# Fitting a nanobody to an acidic patch on flavodoxin

How do you grip a surface that water already suits so well? This site on a flavodoxin from Clostridiaceae mixes acidic and polar side chains with a few leucines, and a binder must compensate for the water it displaces.

Target sequence: MKKISIIYSSQSGNVEVLANEIYEGAKEAGADVTIKLVHEASKEDVLSADALAFGSPSKNNNNIDQEDLAPFLKQFELTLNENKPVVLFGSYGWDNGEFMEKFKDLMNDYSFKVIGDIAVNEAPSKEELKKSRELGKLLAK

Starting nanobody: QVQLVESGGGLVQAEGSLRLSCLVSGDYKSKVSMGWYRQAPGKQREFVARIGISGGLVYADSVRGRFTISKDNSKKTLYLQMGSLQPEDTAVYYCRLSNNDTYWGQGTQVTVSS

Co-folded model of the target and the binder:
Amino acid sequence: MKKISIIYSSQSGNVEVLANEIYEGAKEAGADVTIKLVHEASKEDVLSADALAFGSPSKNNNNIDQEDLAPFLKQFELTLNENKPVVLFGSYGWDNGEFMEKFKDLMNDYSFKVIGDIAVNEAPSKEELKKSRELGKLLAK
Amino acid sequence: QVQLVESGGGLVQAEGSLRLSCLVSGDYKSKVSMGWYRQAPGKQREFVARIGISGGLVYADSVRGRFTISKDNSKKTLYLQMGSLQPEDTAVYYCRLSNNDTYWGQGTQVTVSS
């Protein structure tokens, strides 16, 4: 059974809604899924997982959350994360989702393989919720 | 398809120097992460140095101050200048290029004798 860890930062709840849909998609596909806010997550949640989902709202300078998520991810800067699949998700307000390109670049620098992503403007639409569920299923494959 | 070919490995005495080269062929996006890893017999492959997508340099603590990573985009070549080599630096050194897809070279042997 594939182990999937979903780890996210959320401020207004929009990222949490996406996280829950990814969780449901992965669970429907038969994976062993955990979902945690980043401050509840540990290094082992990443290292023991077969696939991952990381979520963040867009923050200052079109970056991911710099208070909790970025420092958490930096723990894996030097580890060998070769071919571990990740899905990235998040929400933005004014910045057209540019933070997601930076997020992908960071994951690539850390040797994760981004297999899908979703960035939504504020609250997700019905179609964006459906896409999030499909990303969960993709992780479980 | 991107292909990576390492060269410059060999036998060197302790405190010696070596420069590894990694020639990149094929088409790749300009936004790539490039780096060096190494694997000693019986050990896990470990990170050595990286030039990130934004150009930032990162080194493992064990090589900081002794190794310098660089690249020459006109020659499509990544370099690792290794100085003050010690027997514990003995390993197969692998070049890595990544922009979501990861490419590895076949490796070049570095052997440091005492």

Every structure and binding effect here is computed, not measured. Each trial mutates the best nanobody design so far, and numbering runs sequentially along each chain, following no antibody scheme.

## Trial 1

Problem: Nanobody I53, in CDR2, rests against target D105, N108 and D109, while S98, in CDR3, hydrogen-bonds to N108. Which direction does binding move with I53W and S98F?

Solution: Sharply downward, in the prediction, with no reliable pose. The rings may be too bulky, though neither can be blamed individually.

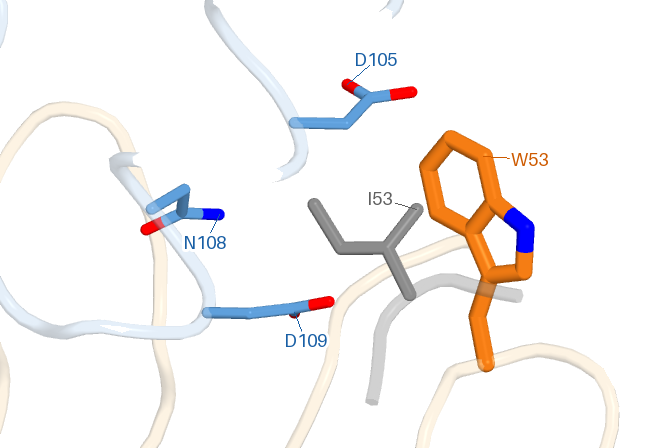
I53W laid onto the earlier pose, with the old side chain gray, the new one orange, and target D105, N108 and D109 blue. Dashes in these pictures mark polar contacts in a single prediction; the text goes by what most predictions agree on, which may be fewer bonds.

## Trial 2

Problem: Nanobody R50 salt-bridges target E77, I53 contacts the target helix, and N100 hydrogen-bonds to target N108 and V114. Do R50K, I53Y and N100W raise, lower or preserve binding?

Solution: They greatly lower predicted binding, leaving no dependable pose. Lysine may miss arginine's hydrogen bonds, or the rings may crowd the interface.

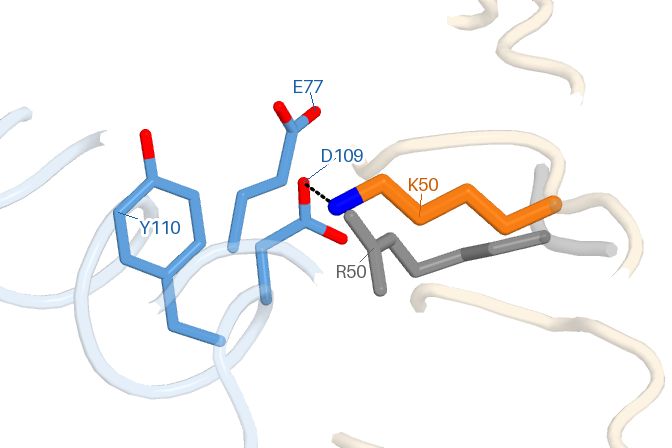
R50K beside target E77, D109 and Y110.

## Trial 3

Problem: Nanobody K29 and V32, in CDR1, make no steady target contact. If the design acquired K29P and V32P, where would binding move?

Solution: Upward, the prediction says, and both are kept. Neither proline gains a steady contact, so the interface offers no explanation; they may stiffen the loop.

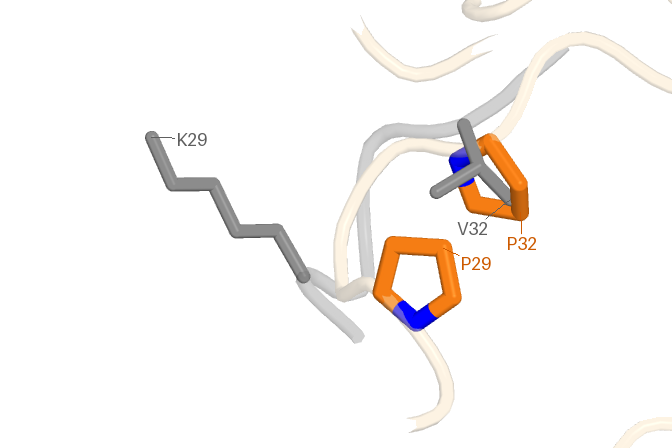
K29P and V32P, with no target residue close enough to draw.

## Trial 4

Problem: Nanobody G52 grazes target D109, I53 lies against the helix, and R96, in CDR3, hydrogen-bonds to target S111. Do G52N, I53Q and R96Q do anything to binding?

Solution: Yes, they strengthen predicted binding and carry forward. N52 rests on target D109, Q53 adds hydrogen bonds to D109 and the D105 backbone, and Q96 still bonds to S111. Fuller contact around D109 may explain the joint gain.

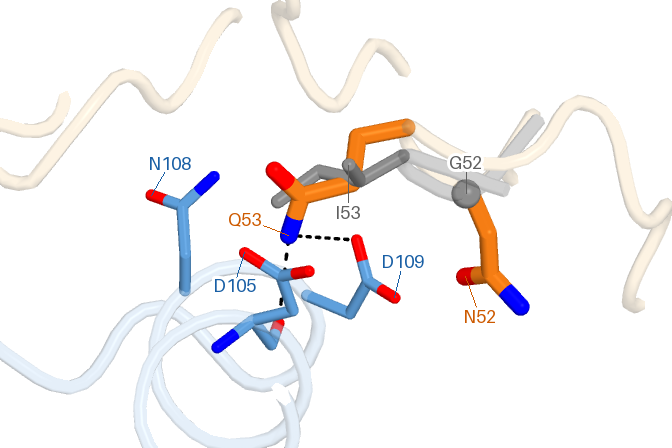
I53Q and G52N beside target D105, N108 and D109.

## Trial 5

Problem: Nanobody N52 now sits against target D109. Which way does binding move with N52G?

Solution: Steeply downward, by prediction, and the pose becomes uncertain. Earlier designs managed with glycine, but this one apparently needs asparagine's contact or its less flexible backbone.

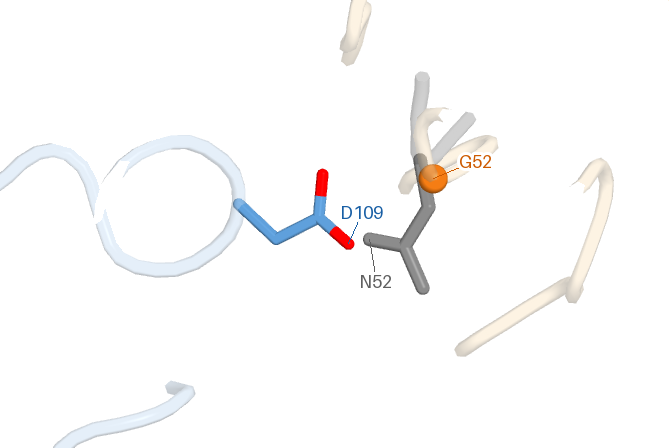
N52G beside target D109.

## Trial 6

Problem: Nanobody Q53 hydrogen-bonds to target D105 and D109, V58 touches target E77, and T102, in CDR3, hydrogen-bonds to target N83. Do Q53I, V58L and T102P raise, lower or preserve binding?

Solution: They lower computed binding severely, and no convincing pose emerges. One possible cause is proline, which lacks threonine's hydroxyl and backbone NH.

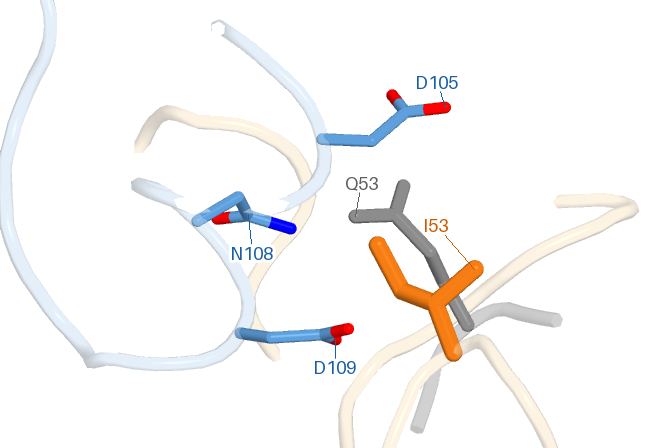
Q53I beside target D105, N108 and D109.

## Trial 7

Problem: Nanobody K31 brushes target D105 and N108, while Q96 and T102 hydrogen-bond to target S111 and N83, respectively. Where would K31R, Q96S and T102Y take binding?

Solution: Far downward, as modelled, without a settled pose. Serine may be too short to reach its partner, or tyrosine too large to replace threonine.

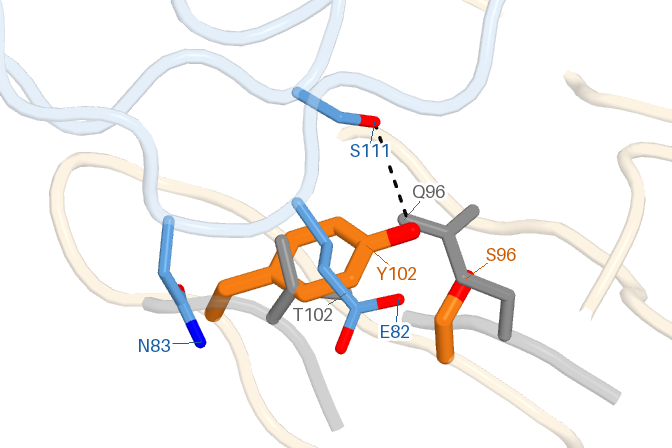
T102Y and Q96S beside target E82, N83 and S111.

## Trial 8

Problem: Nanobody Q53 bonds to target D105 and D109, and S98 holds target N108 through both backbone and side chain. Do Q53I and S98G affect binding at all?

Solution: Yes, they greatly weaken predicted binding, leaving no trustworthy pose. Both remove hydrogen-bonding groups, and glycine may also loosen CDR3.

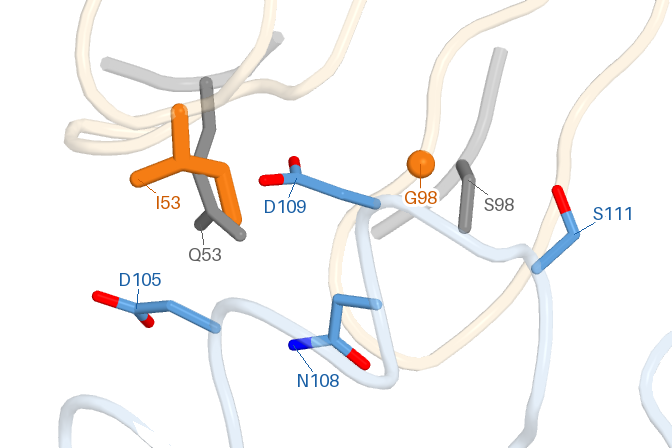
Q53I and S98G beside target D105, N108, D109 and S111.

## Trial 9

Problem: Nanobody Q53 still hydrogen-bonds to target D105 and D109. Which direction does binding move with Q53I alone?

Solution: Upward in the prediction, so it stays. Isoleucine covers target D105, N108 and D109 and keeps the backbone bond to D109. Its packing may outweigh polar bonds that compete with water. This points to S98G as the trouble in trial 8, and to V58L, T102P or both in trial 6.

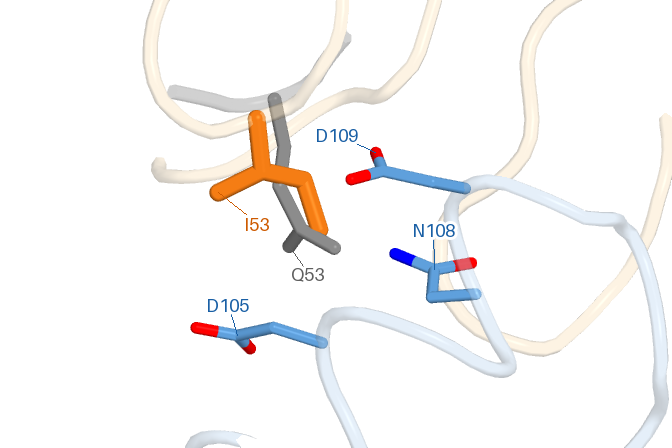
Q53I beside target D105, N108 and D109.

## Trial 10

Problem: Nanobody R50 pairs with target E77 and bonds to the E77 and D109 backbones; N100 contacts target N108, K113 and V114. Do R50Q and N100Q raise, lower or preserve binding?

Solution: They lower predicted binding drastically, with no credible pose. Losing a positive charge beside acidic residues is a plausible cause, as is lengthening residue 100.

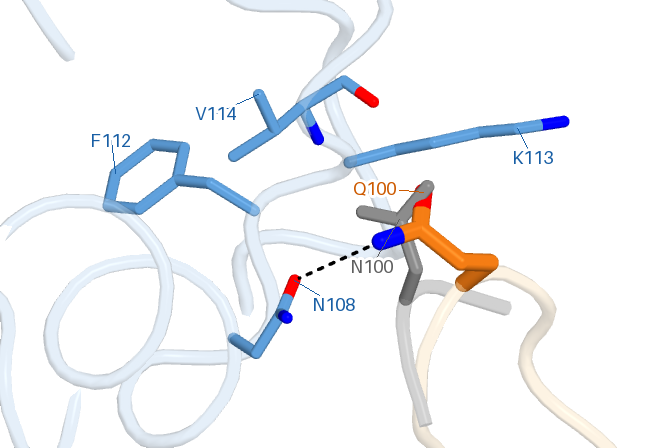
N100Q beside target N108, F112, K113 and V114.

## Trial 11

Problem: Nanobody S98 hydrogen-bonds to target N108. If the best design so far acquired S98K, where would binding go?

Solution: Far downward, according to the computation, and the pose is unresolved. Despite the nearby acids, lysine probably cannot fit here. Since glycine also fares badly, both serine's size and its hydroxyl seem to matter.

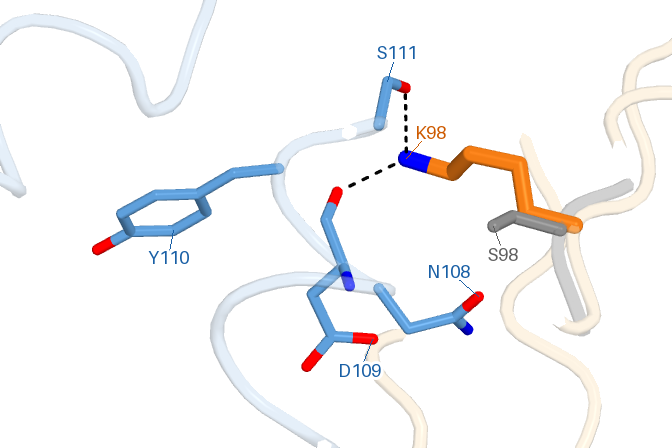
S98K beside target N108, D109, Y110 and S111.

## Trial 12

Problem: Nanobody N99, in CDR3, bonds to target N108 through its backbone. Does N99S do anything to binding?

Solution: Yes, it weakens predicted binding. S99 only skims N108, which also loses I53's packing and S98's backbone bond, while nanobody V58 leaves target E77. Asparagine may support a loop shape that seats the whole binder.

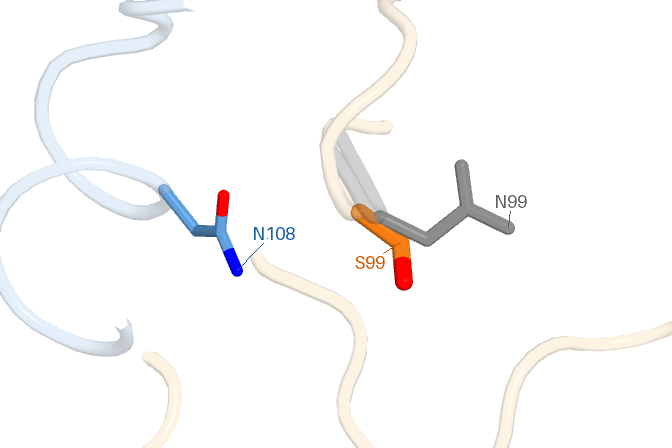
N99S beside target N108.

## Trial 13

Problem: Nanobody K31 salt-bridges target D105, I53 covers the helix, and Q96 bonds to target S111. Which way does binding move with K31M, I53V and Q96I?

Solution: Sharply downward, as computed. The salt bridge and S111 bond vanish, V53 no longer rests on target N108, and nanobody S33 loses its bond to target D109. Nonpolar replacements probably leave polar partners unsatisfied.

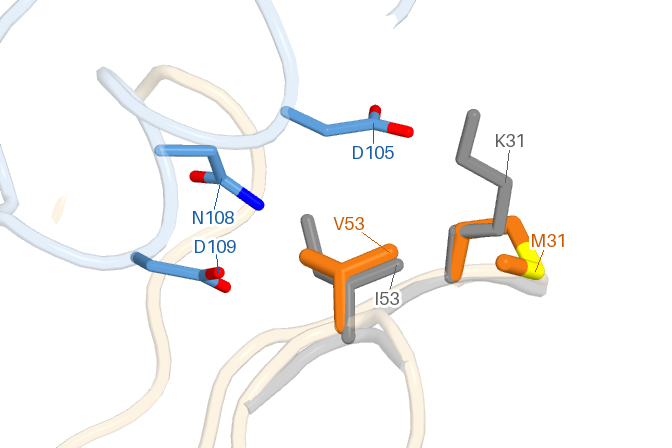
I53V and K31M beside target D105, N108 and D109.

## Trial 14

Problem: Nanobody Q96 bonds to target S111, and T102 now leans on target E82. Do Q96R and T102A raise, lower or preserve binding?

Solution: They raise predicted binding, and both are kept. R96 lies against target L80 and salt-bridges E82, which A102 hardly touches. The starting design's R96 lacked this bridge, so alanine may make room for it.

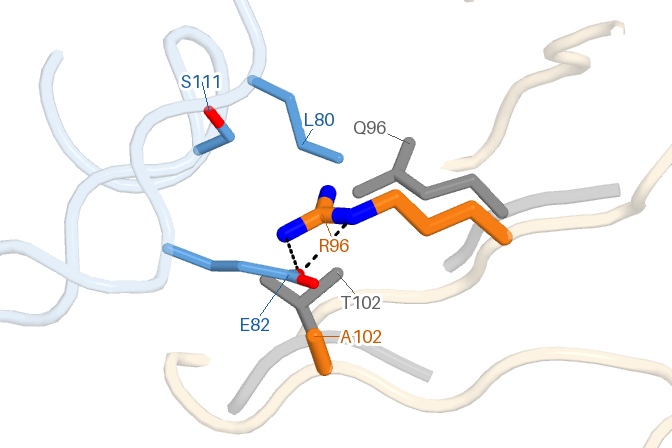
Q96R and T102A beside target L80, E82 and S111.

## Trial 15

Problem: Nanobody S33, in CDR1, hydrogen-bonds to target D109, and S98 to target N108. Where would binding move if the design gained S33Y and S98G?

Solution: Far downward, the prediction suggests, with no clear pose. Glycine again removes a seemingly important hydroxyl, and tyrosine may add crowding.

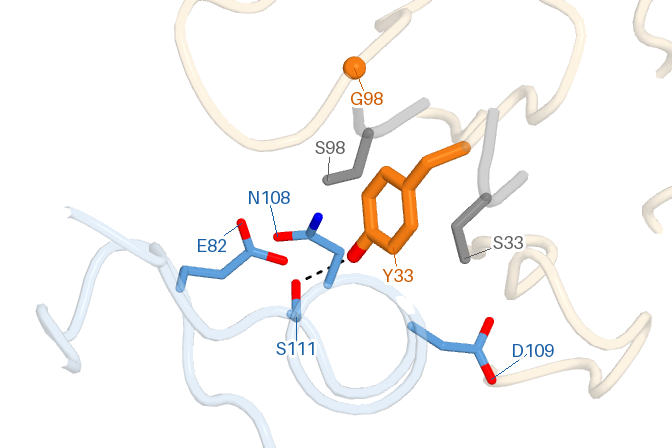
S33Y and S98G beside target E82, N108, D109 and S111.

## Trial 16

Problem: Nanobody N100 bonds to target N108 through its backbone, and to the target's V114 backbone through its side chain. Does N100Q alone change binding?

Solution: Yes, it greatly weakens predicted binding, and Q100 holds no lasting contact. The extra methylene probably misplaces the amide. This mutation could account for trial 10 by itself.

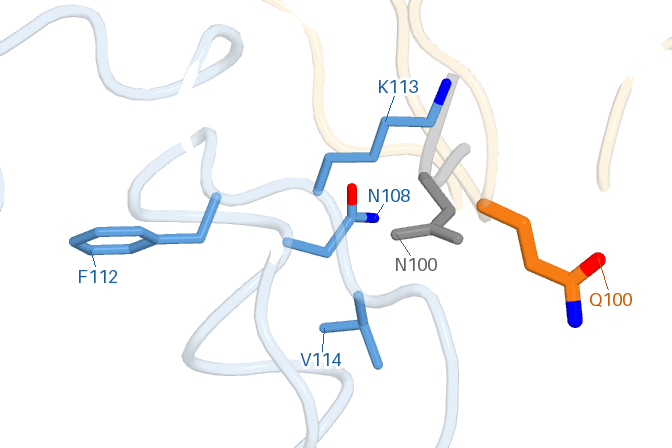
N100Q beside target N108, F112, K113 and V114.

## Trial 17

Problem: Nanobody K31 and R96 salt-bridge target D105 and E82, respectively. Which direction does binding move with K31V and R96E?

Solution: Steeply downward in the prediction, without a reliable pose. Neither replacement can keep its bridge, and glutamate probably repels E82.

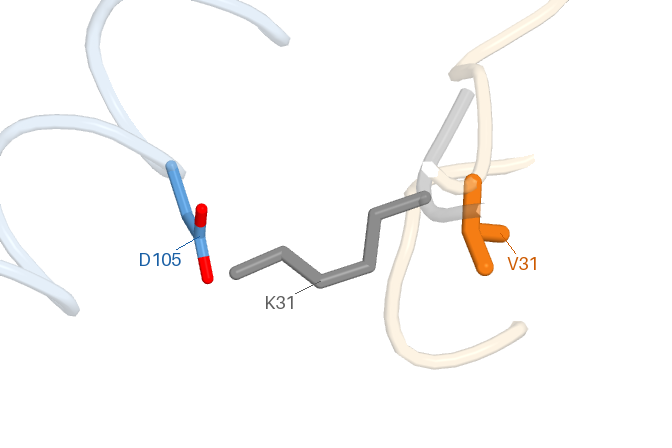
K31V laid onto the earlier pose, beside target D105.

## What this target wants

The best design overall comes from trial 14. It carries K29P, V32P, G52N and T102A, and is predicted to bind far better than the start, with a confidently modelled interface.

Final nanobody: QVQLVESGGGLVQAEGSLRLSCLVSGDYPSKPSMGWYRQAPGKQREFVARINISGGLVYADSVRGRFTISKDNSKKTLYLQMGSLQPEDTAVYYCRLSNNDAYWGQGTQVTVSS

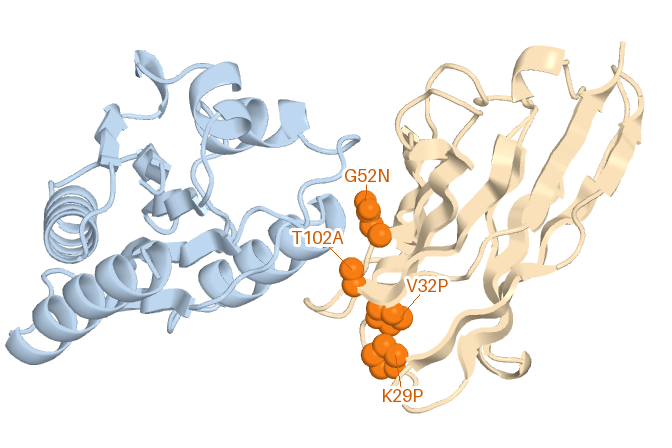
The final complex, with the target pale blue, the binder pale orange, and side chains that differ from the start as orange spheres.

The predictions favor complementary charges: nanobody K31, R50, R96 and D101 face target D105, E77, E82 and K113, respectively, though no trial isolates these pairs. They also favor compact polar side chains, with nanobody S33 and N52 at target D109, S98 at target N108, N100 at the target's V114 backbone, and N99 apparently supporting the loop.

Packing comes from nanobody I53 on the helix, where isoleucine beats glutamine, and from framework aromatics: F47 on target L78, and Y37 and W104 on target L80. The paired CDR1 prolines are favored too, as is a small A102 alongside R96.

The predictions disfavor glycine at nanobody positions 52 and 98, longer side chains at 98 and 100, and serine at 99. Combinations that add aromatic bulk to the contact loops or remove their positive charges also fare poorly. At this site, the right reach seems to matter as much as the right chemistry.